Q: The target is an Aeromonas STAS-like domain-containing protein: MKKKIAISELIGRNAISMASGNKLYNEMKYLINEDIHLVIDFTGVEYYASPFFNSSFGLLLKDISIERLKSHVTIDAMNDTGRSLLNLVIDNAITFYKNKDTITKIISDHQE

The starting nanobody, numbered sequentially like the target, is: EVQLVESGGGLVQAGGSLRLSCVASGIDISYSNMAWYRQPPGNERDWVATIDLFFDHYADSVKGRFTVSRDNAKNTLYLQMNSLEPEDTATYYCWDKSRGIWGQGTLVTVSS

A: All structures and binding changes here are predictions, not measurements.

Q: Is F54Y/F55E/S98Q a gain or a loss for binding?

A: A predicted loss. The binder's CDR2 residues F54 and F55 originally cover a largely hydrophobic target patch including I75 and L86. Added polarity may suit it poorly, but the candidate has no reliable pose to show that.

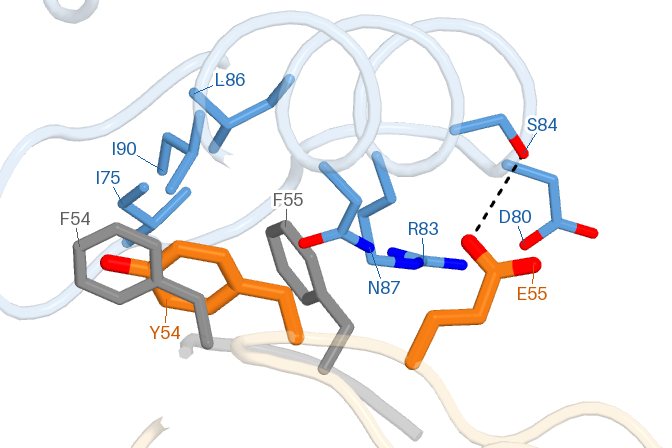
F54Y/F55E near target I75, R83 and L86, with old side chains gray, new ones orange and target residues blue. Here and below, any dashes link polar atoms that lie close in one sampled model; the text follows the consensus of the predictions, so the two can differ.

Q: Tell me if Y31R/N33K/F55E/S98I compromises binding.

A: Yes, as modelled, and again the placement is uncertain. CDR1's Y31 originally rests against target I66, E67 and K70. Both candidates so far put glutamate at 55, a possible liability, though neither isolates it.

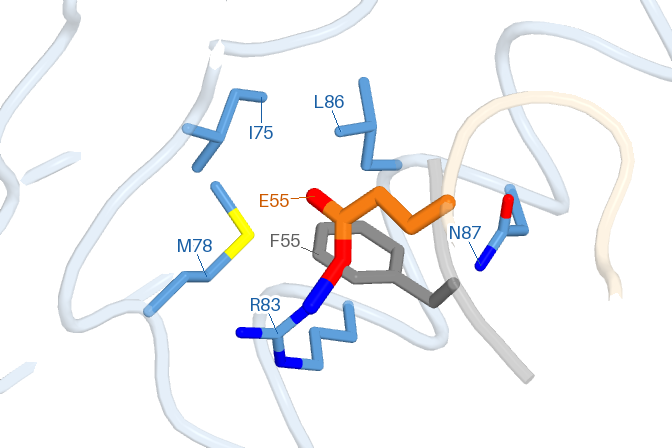
F55E near target I75, M78 and R83.

Q: Rate N33L/D52G/S98R.

A: Strongly beneficial, by prediction, and it becomes the baseline. L33 packs against target N87 and D91 and makes a backbone hydrogen bond to D91, which N33 only grazed. G52 gives up aspartate's hydrogen bond to target N87, while the binder's F55 backbone gains one. CDR3's R98 only brushes the target. The substitutions share the credit.

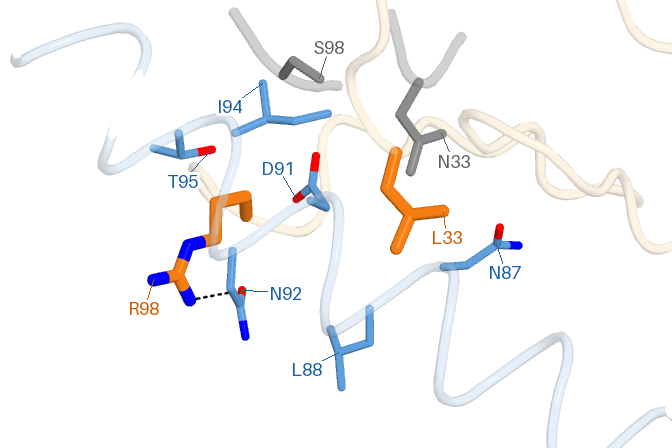
N33L/S98R near target N87, D91 and T95.

Q: Does Y31F/D56E gain or lose?

A: Seemingly neither; a predicted wash, so the baseline stays. F31 meets target I66 and E67 as tyrosine does, suggesting the hydroxyl is dispensable. Neither residue at 56 makes a lasting contact.

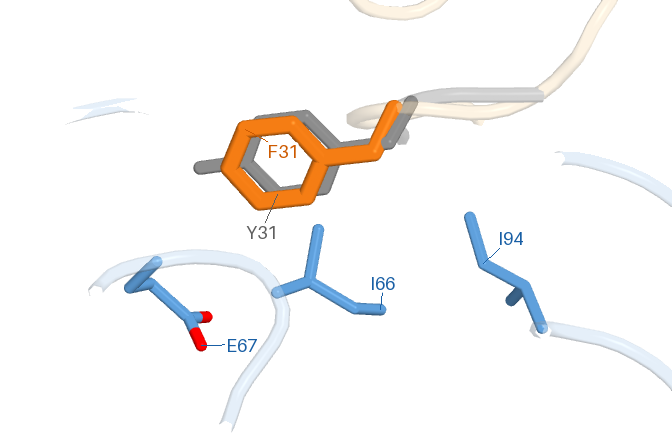
Y31F beside target I66 and E67.

Q: Does S32L/L53V/F55A/H57N compromise binding?

A: No, it is predicted to strengthen it, and is carried forward. V53 keeps leucine's contacts with target I66, K70 and I90. A55 gives up target I75 and M78, while N57 hydrogen-bonds to target R83 and the D80 backbone. Salt bridges appear from binder K63 to target D80 and binder R98 to target D91. L32 makes no stable contact. Smaller CDR2 side chains may let the binder settle differently.

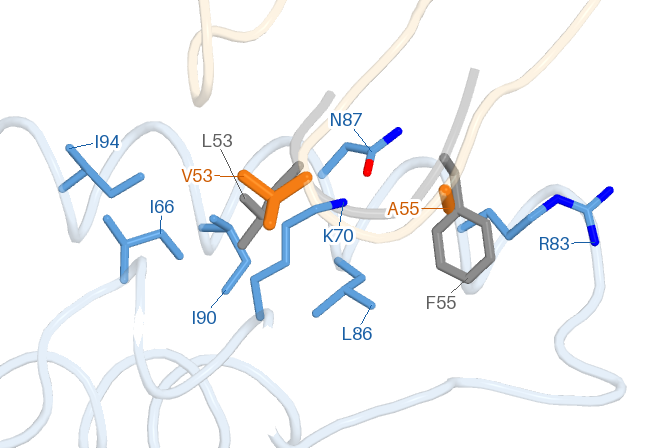
L53V/F55A near target I66, R83 and I90.

Q: How would you rate L33V/T50P/R98Y?

A: Very harmful, the predictions suggest, with no dependable pose. Tyrosine cannot reproduce R98's salt bridge to target D91, valine shortens the side chain meeting target N87, and proline could distort the strand entering CDR2.

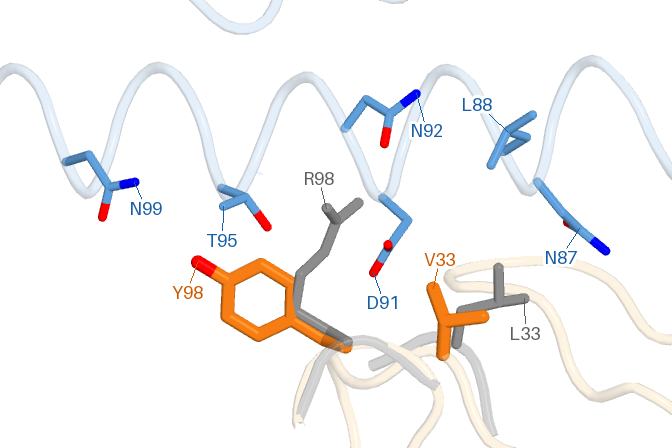
L33V/R98Y, laid onto the baseline's pose, near target N87, D91 and T95.

Q: Is V53G/A55R a gain or a loss?

A: A large predicted loss. Glycine nearly abandons valine's packing against target I66, K70 and I90. R55 hydrogen-bonds to the target's I75 backbone but brings positive charge close to target R83. The binder's K63 salt bridge also disappears.

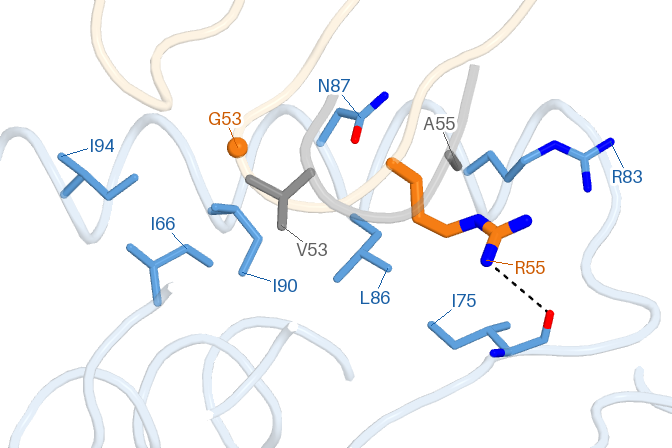
V53G/A55R near target I66, R83 and I90.

Q: Tell me whether Y31V/T50K/D56L/R98I compromises binding.

A: Yes, severely in the model. It removes the ring lying against target I66 and the arginine paired with target D91. Either could matter, but without a trustworthy pose the cause stays open.

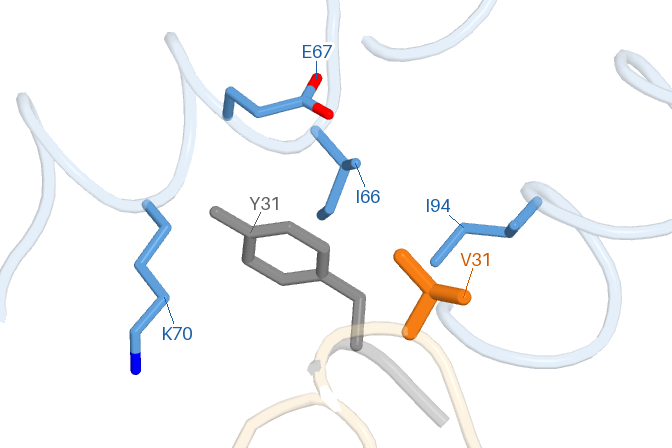
Y31V, laid onto the baseline's pose, near target I66, E67 and K70.

Q: Rate L33Q/F54Q.

A: Most likely very harmful to predicted binding. F54 nestles among target L69, K70, V73, I75, L86 and I90. Glutamine hydrogen-bonds to the L69 backbone but loses K70, V73 and I75, while Q33 merely skims the target residues leucine packed against. Both sites seem to prefer nonpolar side chains.

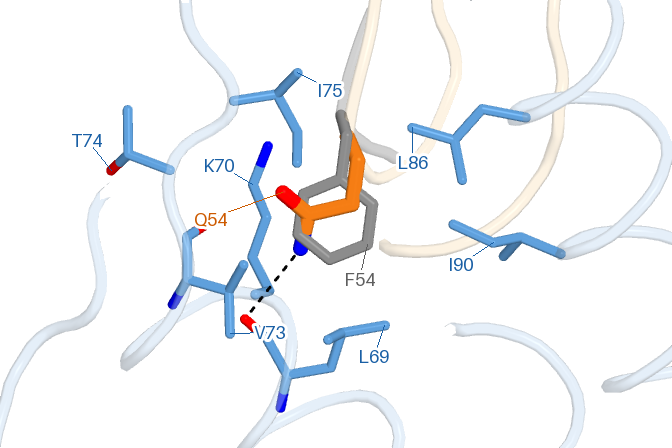
Q54 from the F54Q substitution among target L69, V73, I75 and L86.

Q: Gain or loss for Y31N/L33N/V53Y?

A: A heavy loss, as computed. N31 hydrogen-bonds to target K70 but leaves I66. N33 and Y53 both hydrogen-bond to target D91, and the binder's R98 loses its salt bridge there. The new bonds apparently cannot make up for the lost packing and charge pairing.

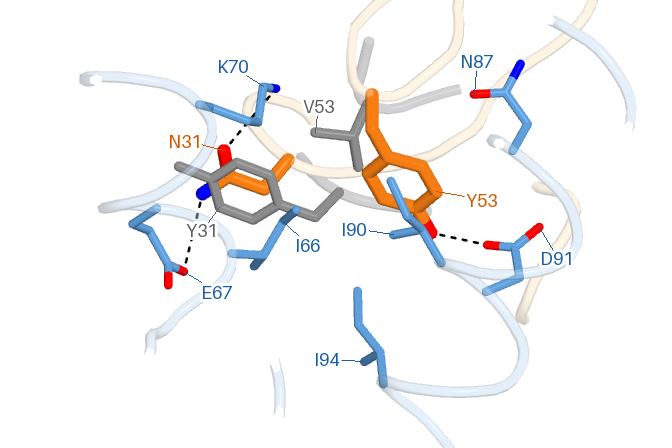
Y31N/V53Y near target I66, K70 and D91.

Q: Does Y31F/K97R compromise binding?

A: It doesn't; predicted binding improves, making this the baseline. F31 keeps tyrosine's contacts. Where K97 only grazed target L88, R97 packs against it, forms a salt bridge with target D91 and hydrogen-bonds to target N92. The binder's L33 now reaches L88 too. Since Y31F appeared in a neutral candidate, arginine's broader bonding group is the likelier cause, though it is not tested alone.

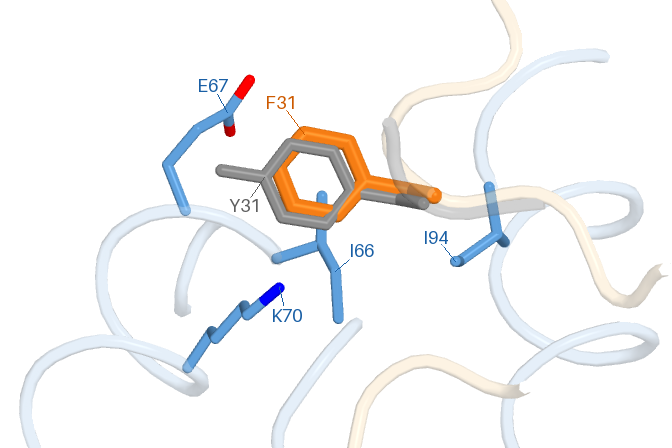
Y31F beside target I66, E67 and K70.

Q: Your rating of F31Y/A55F/N57T/R97K?

A: Harmful, according to the prediction. F55 regains target I75 and M78, but T57 loses asparagine's hydrogen bonds to target D80, R83 and S84. K97 holds the D91 salt bridge without reaching L88 or N92, and position 31's contacts are unchanged. The polar losses may outweigh the added packing.

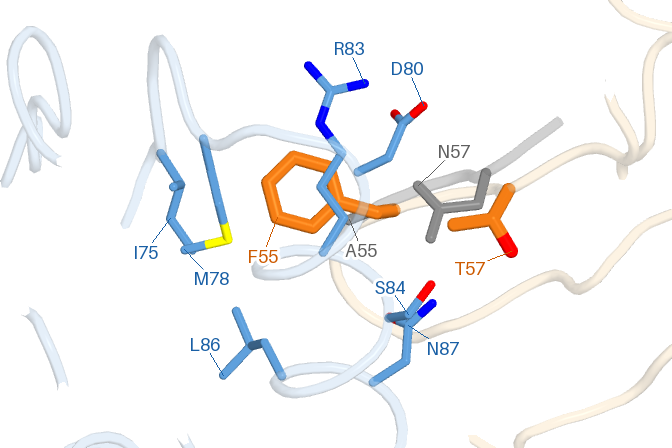
A55F/N57T near target M78, D80, R83 and S84.

Q: Is L33V/A55L/D56T/R97Y a gain or a loss?

A: Seemingly a loss in modelled binding. V33 and T56 preserve their predecessors' contacts, and L55 adds target I75 and L86. However, Y97 lies against target L88 and D91 without arginine's salt bridge or N92 hydrogen bond, and the binder's N57 loses its bond to target R83.

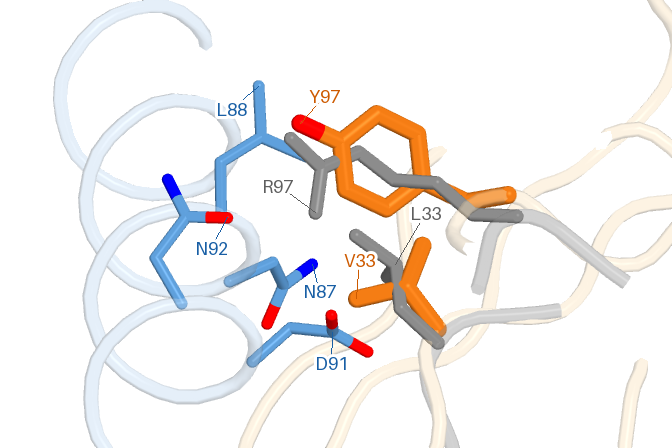
L33V/R97Y near target L88, D91 and N92.

Q: Tell me if F54W/A55Q/R97Y/R98H compromises binding.

A: Yes, the predicted drop is large. W54 still occupies the hydrophobic pocket, trading target L86 for target F57, and Q55 keeps alanine's contacts. Y97 makes no steady contact and H98 holds only target T95. Losing both salt bridges to target D91 is a plausible cause, so tryptophan itself remains unjudged.

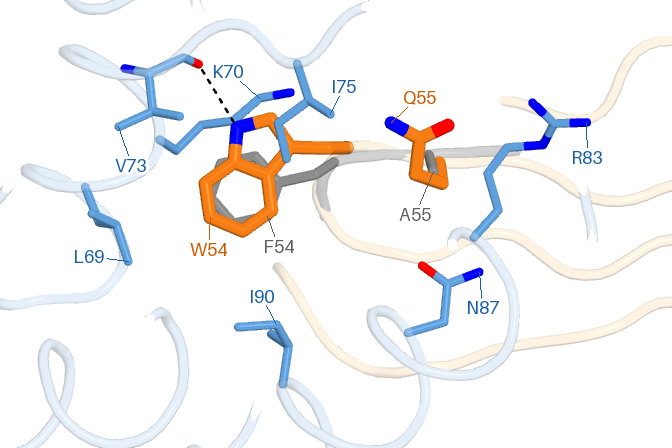
F54W/A55Q near target L69, V73, I75 and R83.

Q: Rate G52V/V53Y.

A: Very harmful, the model indicates. V52 presses on target N87, which glycine hardly touched, and Y53 leaves target K70 for N87, D91 and I94. The backbone bond to N87 shifts from binder residue 55 to 54. Despite the added contacts, the bulk may push CDR2 out of its favored position.

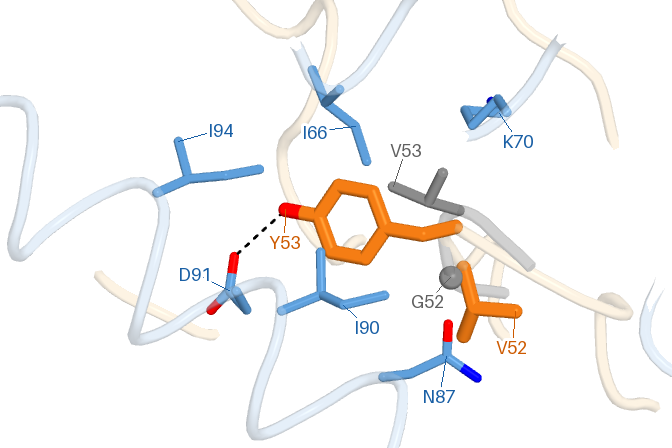
G52V/V53Y near target K70, N87 and D91.

Q: Is L33V/G52M/A55D a gain or a loss?

A: A large predicted loss, with no convincing pose. Methionine may crowd target N87, and aspartate puts a charge where alanine packed against target R83, but there are no new contacts to check either idea against.

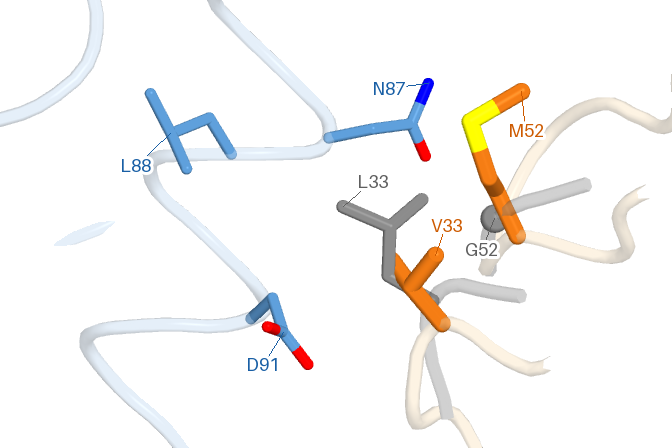
L33V/G52M near target N87, L88 and D91.

Q: Which design is best overall?

A: The Y31F/K97R baseline, with a confidently modelled interface and far better predicted binding than the start. It carries Y31F/S32L/N33L/D52G/L53V/F55A/H57N/K97R/S98R: EVQLVESGGGLVQAGGSLRLSCVASGIDISFLLMAWYRQPPGNERDWVATIGVFADNYADSVKGRFTVSRDNAKNTLYLQMNSLEPEDTATYYCWDRRRGIWGQGTLVTVSS

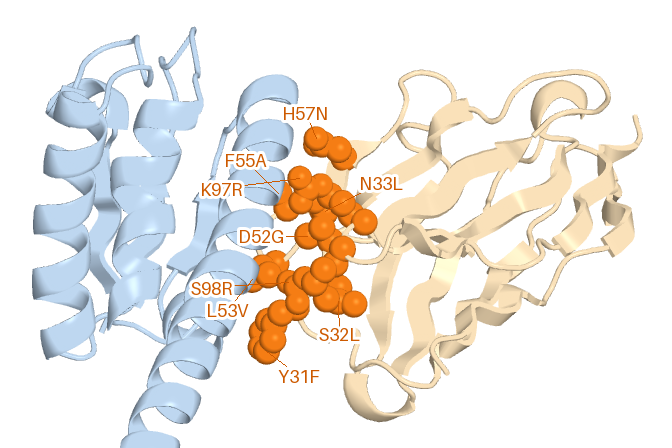
The final complex, with the target pale blue, the binder pale orange and side chains that differ from the start as orange spheres.

Q: What does this target want from a binder?

A: The predictions favor a nonpolar core: phenylalanine at binder position 54 in the target's L69/V73/I75/L86 pocket, valine at 53 against target I66 and I90, an aromatic ring at 31, and leucine at 33 over target N87 and L88. Beside it they favor small residues, G52 and A55, with the binder's backbone bonding to target N87.

Polar partners flank that core. Binder N57 and framework K63 engage the target's D80 region, while arginines at 97 and 98 pair with target D91.

The predictions discourage polar replacements in the core, bulk at 52, glycine or tyrosine at 53, charge at 55 and giving up the CDR3 arginines. Because substitutions always come in groups, each single-position preference is an inference.